# Changes to a minibinder against a DUF1569 domain-containing protein

The target is a DUF1569 domain-containing protein from Planctomycetales.

Target sequence: MSVVTKKVQGRRTVRYETLDELLAEAEQLATSNIRTLGNWSLGQNFKHIAMALDSSIDGSDFKLPAPMRFLMSLFMKRKFLTKSIPPGFKSTAKFIPDKTSTEDGLTALREAVARQKQESKRVPHPGFGKLTKKEWEDFNLRHAEMHMSFIVPNN

Starting binder: HFFLDSDTFRAALRAMADGLERLARRLERRRSDVDEEDRREFREKARDLRRLLRDGASREDLFDAFRQLFEAFMFQAGYPPFFDQD

Folding the sequences together gives this model.
């Protein structure tokens, strides 16, 4: 039975200032006694975050209609960049990770973080349109925080 | 955050809310998989915004109410599609 993530109780409060902090916590969780509150394993969470980071460079096959992007920018952007992104928005099939081991997910995340540091160009965001590199980084951190919040200590 | 006068700001919010309500009704007619709770939450936020507009609420309160309405619409519509593990 799949979990309705919008209604999950007991998620961690997670905040990262840098992608290095995100990766450091992922490394620690990979060797810790944990459980997930959502529909994805630890490895799948890491893989999905890596895929999202890569999409800021490579692009995606999705873009909201222009009127919706306008409303996203006016009403949601500041919240999503500076505060939090709520769970409950569905992923397209392209961003749903396959079954992924913790080690493979962590490897993907390491590579995606390294790539963020090496590549200077970013594509427009599918929901917000053009973002600065700082805005993209903030979005990626808030997005990762939302997924990492589902990973909690066992017990 | 908006640099519009108060009457223009209120009219724009009302027009955009009306547009979202029309889109939500179209979504309900065209899809059988619209979650009932999401639909109910959207309607509740629409009523909240209409009440605040009628009662002369502040620009800040109207902005926040519309943000909540729009967020509820996005949940009902399933947008943006790559944020979550549902």
């Amino acid at each position: 039975m799949s979990v309705v993530t919008k209604k999950v109780q007991g998620r961690r409060t997670v905040r990262y200032e840098t992608l290095d902090e995100l990766l450091a916590e992922a490394e620690q969780l990979a060797t810790s006694n944990i459980r997930t509150l959502g529909n994805w394993s630890l490895g799948q969470n890491f893989k999905h975050i890596a895929m999202a980071l890569d999409s800021s460079i490579d692009g995606s096959d999705f873009k909201l209609p222009a009127p919706m992007r306008f409303l996203m920018s006016l009403f949601m952007k500041r919240k999503f960049l500076t505060k939090s992104i709520p769970p409950g928005f569905k992923s397209t099939a392209k961003f749903i990770p396959d079954k992924t081991s913790t080690e493979d997910g962590l490897t993907a995340l390491r590579e995606a973080v390294a790539r963020q540091k090496q590549e200077s160009k970013r594509v427009p965001h599918p929901g917000f349109g053009k973002l600065t590199k700082k805005e993209w980084e903030d979005f990626n951190l808030r997005h990762a925080e939302m997924h990492m919040s589902f990973i909690v200590p066992n017990n | 955050h908006f640099f519009l006068d108060s009457d223009t700001f209120r009219a724009a919010l009302r027009a955009m809310a009306d547009g979202l309500e029309r889109l939500a009704r179209r979504l309900e007619r065209r899809r059988s998989d619209v979650d009932e709770e999401d639909r109910r939450e959207f309607r509740e936020k629409a009523r909240d915004l209409r009440r605040l507009l009628r009662d002369g609420a502040s620009r800040e309160d109207l902005f926040d109410a519309f943000r909540q309405l729009f967020e509820a619409f996005m949940f009902q519509a399933g947008y943006p599609p790559f944020f979550d593990q549902d």

Every structure and every shift in binding described here is computed, not measured.

1. With F2I+E41K, the binder's predicted affinity falls sharply. Loop residue F2 lies against target L74 and F75, and E41, in helix 2, forms a salt bridge with target K6. Neither replacement holds a steady contact, and binder L13 and M16 also leave target F75. Lost packing and the charge reversal could each contribute. The starting binder remains the working design.

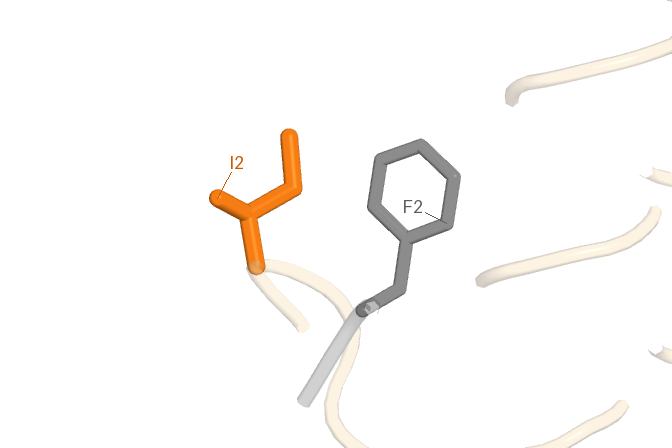
F2I, with the old binder laid onto the new pose, the old side chain gray and the new one orange; target residues, blue in close-ups, are too distant to draw here. Each close-up shows one of several predicted models, with close polar atoms joined by dashes; the text counts only contacts that most of the models share.

2. D84S is predicted to enhance affinity. In the binder's C-terminal loop, aspartate hydrogen-bonds to target T5 and the G88 backbone. Serine bonds to the backbone of target F89 instead and sits against G88, F89 and K90. A small, neutral hydroxyl may suit this stretch of main chain better than a carboxylate, which is costly to strip of water. The working design takes on D84S.

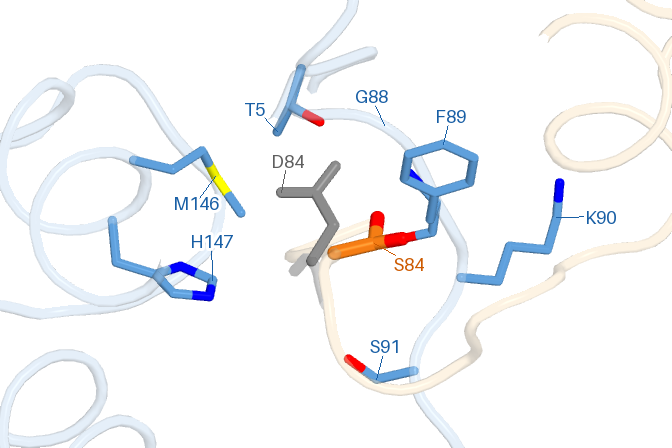
D84S among target T5, G88, F89, K90 and S91.

3. For F75R+Q85Y, the computed effect on binding is unfavorable. Binder F75, in helix 3, lies across target K6, P86, G88 and F89, of which arginine keeps only F89. In the binder's tail, tyrosine loses the hydrogen bonds that Q85 makes to target N39, W40, N45 and H147. Either loss could matter, and neither change is kept.

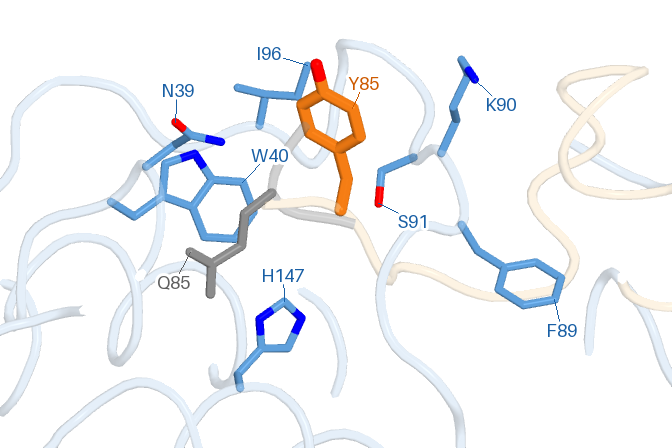
Q85Y with target N39, W40, F89 and H147.

4. The F83P variant's modelled grip is about as tight as the working design's. In the binder's tail, F83 rests on target I85, F139 and H143. Proline meets target H48, S91 and F95 instead, and its backbone hydrogen-bonds to H143 and H147. The new contacts may offset the old, and F83 stays.

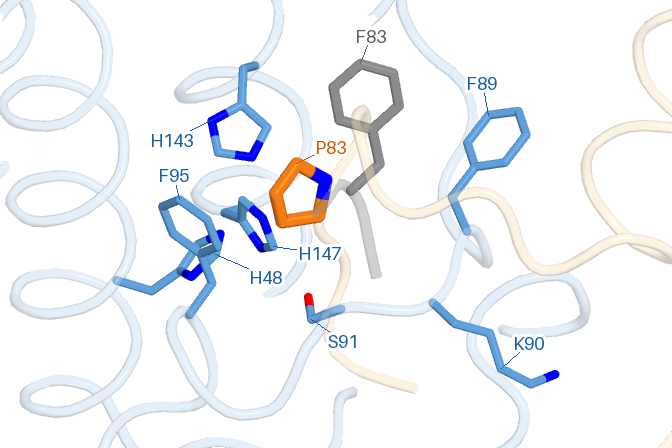
F83P with target H48, S91, F95, H143 and H147.

5. Under Q85Y+D86G, the interface is expected to become neither much stronger nor much weaker. Tyrosine trades the glutamine's polar network for a main-chain hydrogen bond with target F89, while the terminal glycine gives up the aspartate's bonds to target T5. The contacts do not explain why this costs so little. The pair is not adopted.

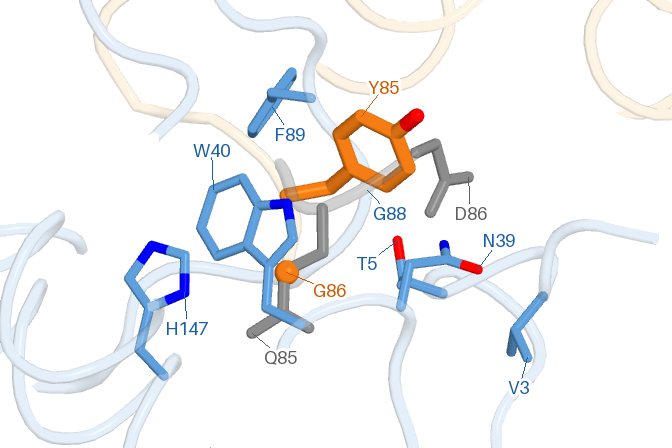
Q85Y+D86G with target T5, N39, W40, F89 and H147.

6. With E37D, predicted affinity stays about where it was. Either acid at this helix 2 position forms a salt bridge with target K7, whose flexible side chain probably accommodates the shorter partner. The working design keeps E37.

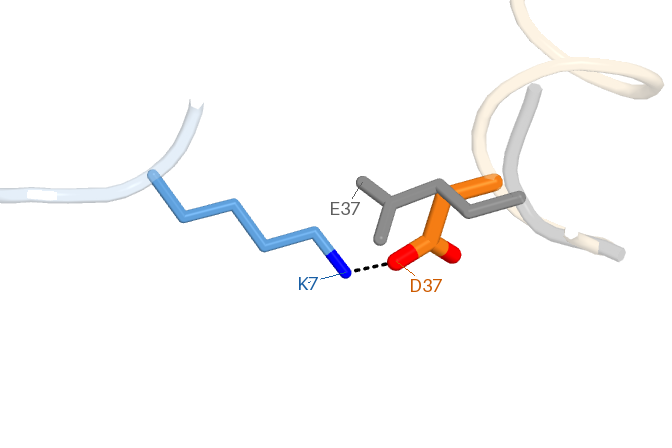
E37D beside target K7.

7. M74Q is predicted to reduce affinity greatly. From helix 3, methionine nestles among target M72, M76 and F89, whereas glutamine retains only F89. The side chains are similar in length, so the likely trouble is a polar amide in a greasy site. Methionine is retained.

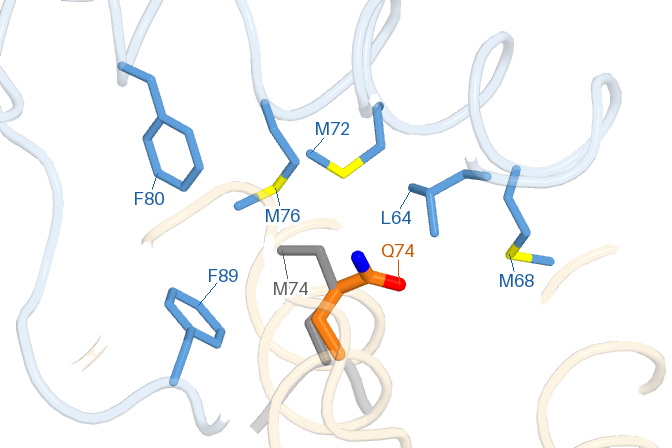
M74Q among target M68, M72, M76 and F89.

8. For F63L, the prediction for binding is strongly unfavorable. Leucine still reaches target F75 from helix 3, but binder L13 and M16, in helix 1, lose touch with that ring. The larger aromatic side chain may organize the pocket that these helices form around it. F63 stays.

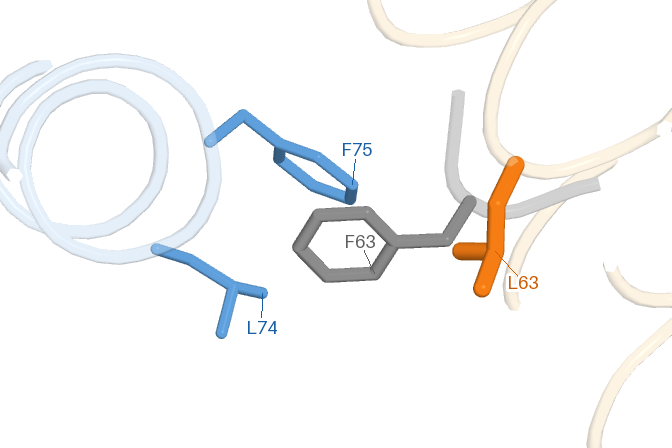
F63L beside target L74 and F75.

9. The F70V variant is modelled to grip the target more loosely. Binder F70, in helix 3, spans target M68, L71, M72 and M76, while valine reaches only M76. Binder F73 picks up target M68, but apparently cannot make up for the missing ring. The change is dropped.

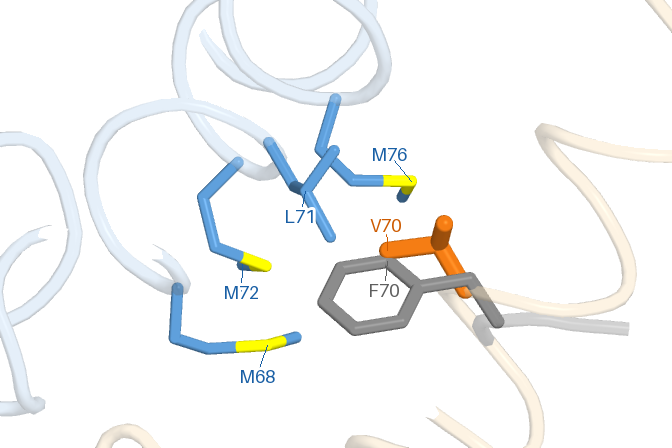
F70V facing target M68, L71, M72 and M76.

10. Under P80Y, the interface is expected to keep roughly the same strength. Tyrosine preserves this loop position's contact with target F89 and adds K90, but binder S84 loses its hydrogen bonds to target F89. Gain and loss may cancel, and the working design is unchanged.

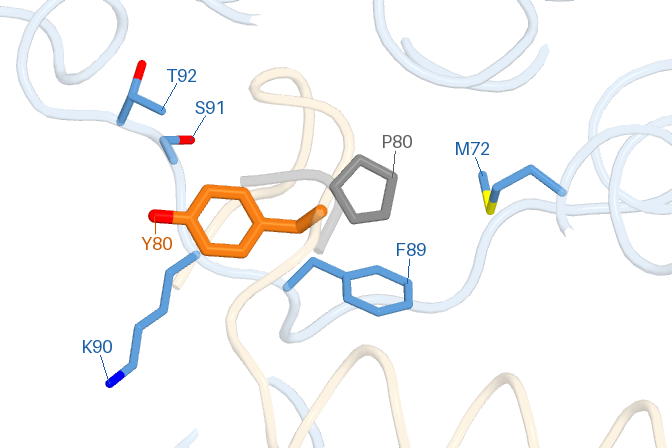
P80Y with target F89, K90, S91 and T92.

11. With L13T+L23E, computed affinity drops steeply. Both leucines belong to helix 1, where L13 leans on target F75 and L23 only grazes target M68. The variant cannot be placed reliably on the target, so its contacts are unknown. Polar replacements could disturb the interface or the binder's own helical packing. Both leucines stay.

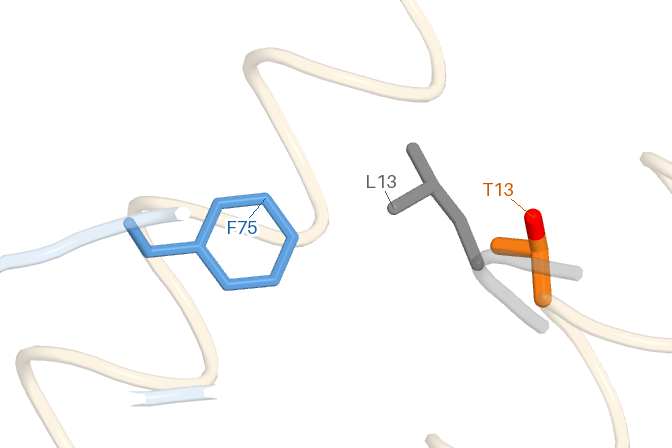
L13T near target F75.

12. L23Y+F66Y comes out as affinity-reducing in the prediction. In helix 1, Y23 now settles against target M68, and in helix 3, Y66 still meets target F75, but binder L13 loses that ring. Extra bulk or a poorly accommodated hydroxyl may shift the helices, though the two changes cannot be separated. Neither is carried forward.

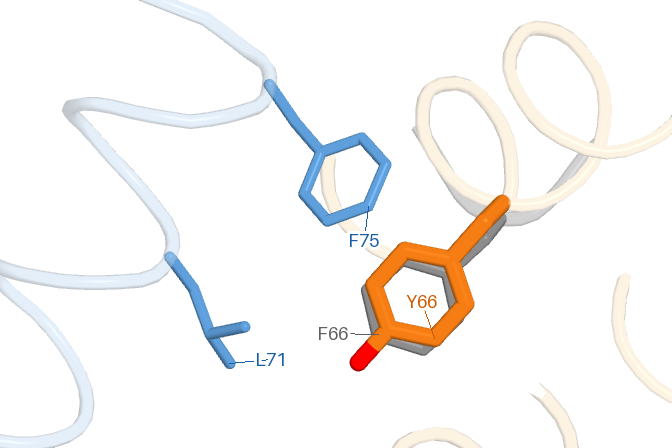
F66Y beside target L71 and F75.

13. The computed verdict on R67L+F83R is strongly unfavorable for binding. In the working design, R67 of helix 3 lies along target F75 and M76, and F83 of the tail sits against target I85, F139 and H143. No dependable pose emerges for the variant. A charge in that largely nonpolar site is a plausible cost, as is the loss of arginine's reach at 67. The pair is discarded.

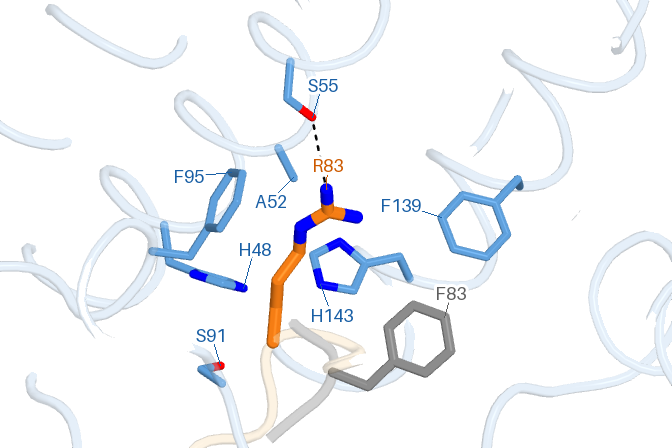
F83R with target H48, A52, F95, F139 and H143.

14. The F70E+F82D variant's predicted hold is far looser. Binder F70 covers the target's methionine-rich patch, and F82, in the tail, contacts target F62, H125, P126 and F139. The variant's placement is uncertain, but carboxylates would presumably be poor partners for either surface. Both rings are kept.

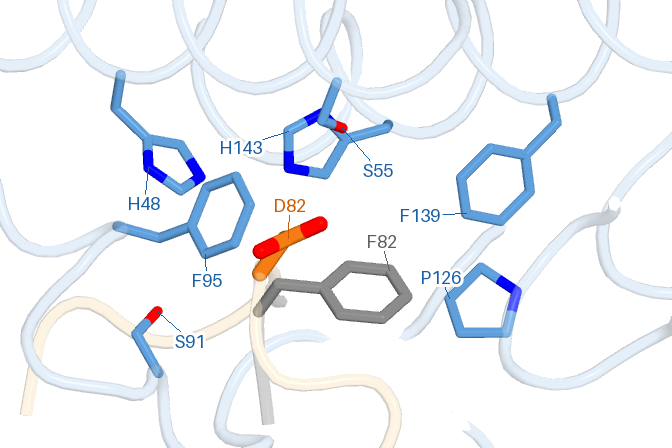
F82D with target H48, F95, P126, F139 and H143.

15. Under F66D, the interface is expected to become much weaker. Binder F66 presses on target F75 from helix 3, and with aspartate there, no trustworthy binding arrangement is found. This change stands alone, which suggests that the pocket around target F75 tolerates a small charged residue poorly. F66 stays.

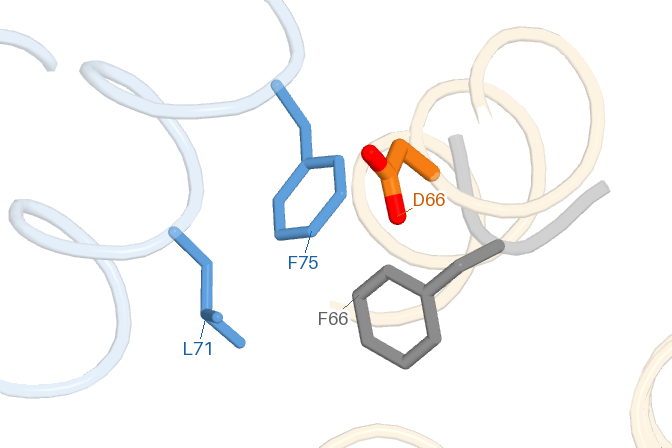
F66D, with the variant laid onto the earlier design's pose, beside target L71 and F75.

16. With P81L+D86G, predicted affinity rises. In the binder's tail, P81 touches target F62 and T92 and makes main-chain hydrogen bonds with S91 and T92. Leucine lies against target L64 and F89 instead, its backbone pairing with K90. Glycine lets go of target T5 and only brushes N39, while binder D35 gains a salt bridge to target K7. Replacing proline may let the tail reseat around a larger hydrophobic side chain, but neither change is tested alone. Both join D84S in the working design.

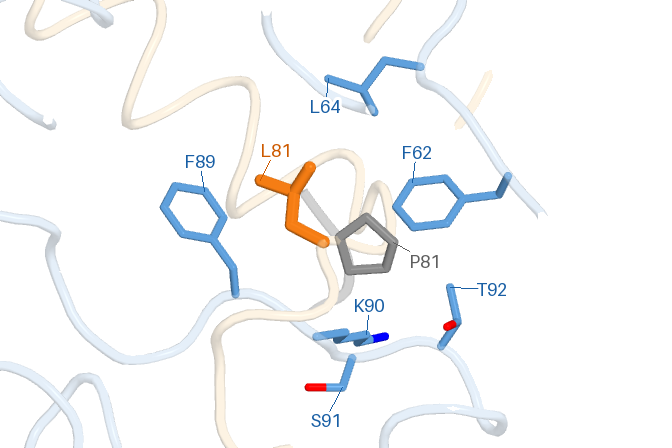
P81L among target F62, L64, F89, K90 and T92.

17. M74I+Q85Y is predicted to cut affinity severely. Isoleucine in helix 3 keeps target F89 and adds M72, while tyrosine leaves the glutamine's partners, target T5, W40, N45 and H147, for F89 and K90. Binder Y79 also loses target P65 and M68, and binder D35 loses its salt bridge. A beta-branched residue may fit the helix poorly, but the rearranged tail could share the blame. Neither change is adopted.

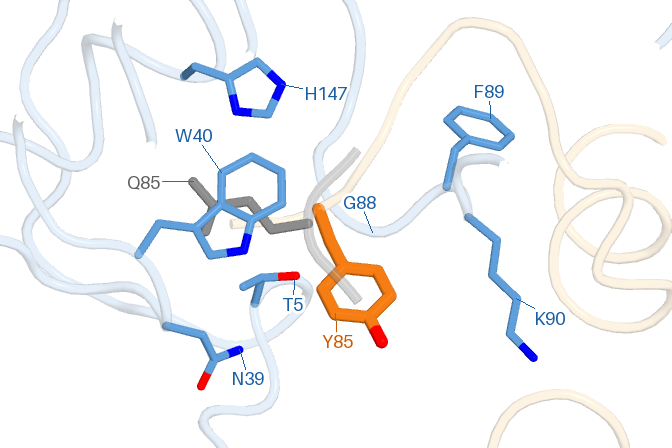
Q85Y with target T5, W40, F89, K90 and H147.

18. For P80E+Q85Y, the modelled effect on binding is unfavorable. Glutamate touches target T92, as proline does in the working design, and tyrosine again forsakes target W40, N45 and H147 for the F89 backbone. Binder F82 and F83 lose backbone hydrogen bonds to target S91 and H147, respectively, suggesting that one or both changes unsettle the tail. The working design stands.

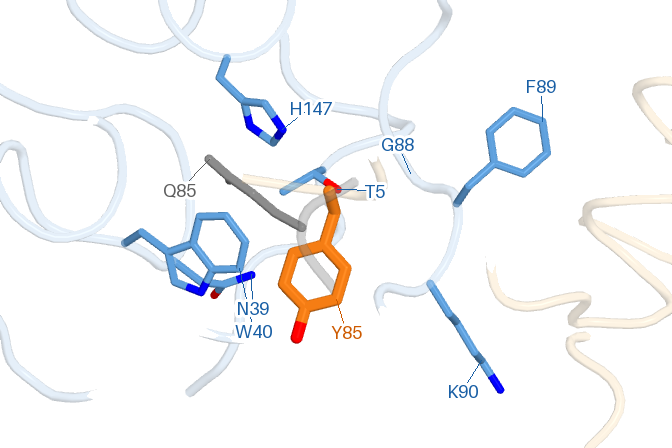
Q85Y with target T5, W40, G88, F89 and H147.

The best design overall carries P81L+D84S+D86G and is predicted to bind far better than the starting binder, with a confidently modelled interface.

Final sequence: HFFLDSDTFRAALRAMADGLERLARRLERRRSDVDEEDRREFREKARDLRRLLRDGASREDLFDAFRQLFEAFMFQAGYPLFFSQG

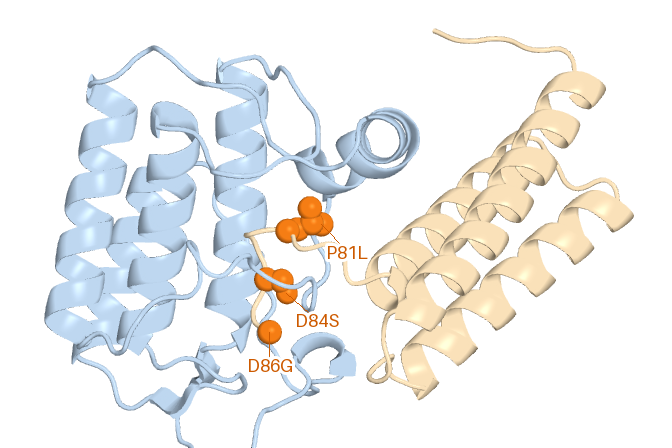
The final complex, with the target pale blue, the binder pale orange and the changes P81L, D84S and D86G as orange spheres.

The predictions favor a binder that offers this target a broad hydrophobic face. Binder F63 and F66, with L13 and M16, surround target F75, while binder F70 covers target M68, L71, M72 and M76, and binder M74 and F75 meet target F89. Single changes support phenylalanine at 63, 66 and 70 and methionine at 74. Nearby, binder acids at 35, 37, 38 and 41 pair with target K6 and K7, and either acid serves at 37.

In the tail, the predictions favor a backbone that can hydrogen-bond along target G88 to S91, with serine at binder position 84 and leucine at 81 together with glycine at 86. Binder F82 and F83 supply nonpolar packing, although proline is tolerated at 83, as is tyrosine at 80, at least before the change at 81. Glutamine is the safer choice at 85, since no variant with tyrosine there improves, though that change always has a companion. Above all, the predictions argue against shrinking the aromatic side chains of helix 3 or putting polar and charged groups into the hydrophobic contacts.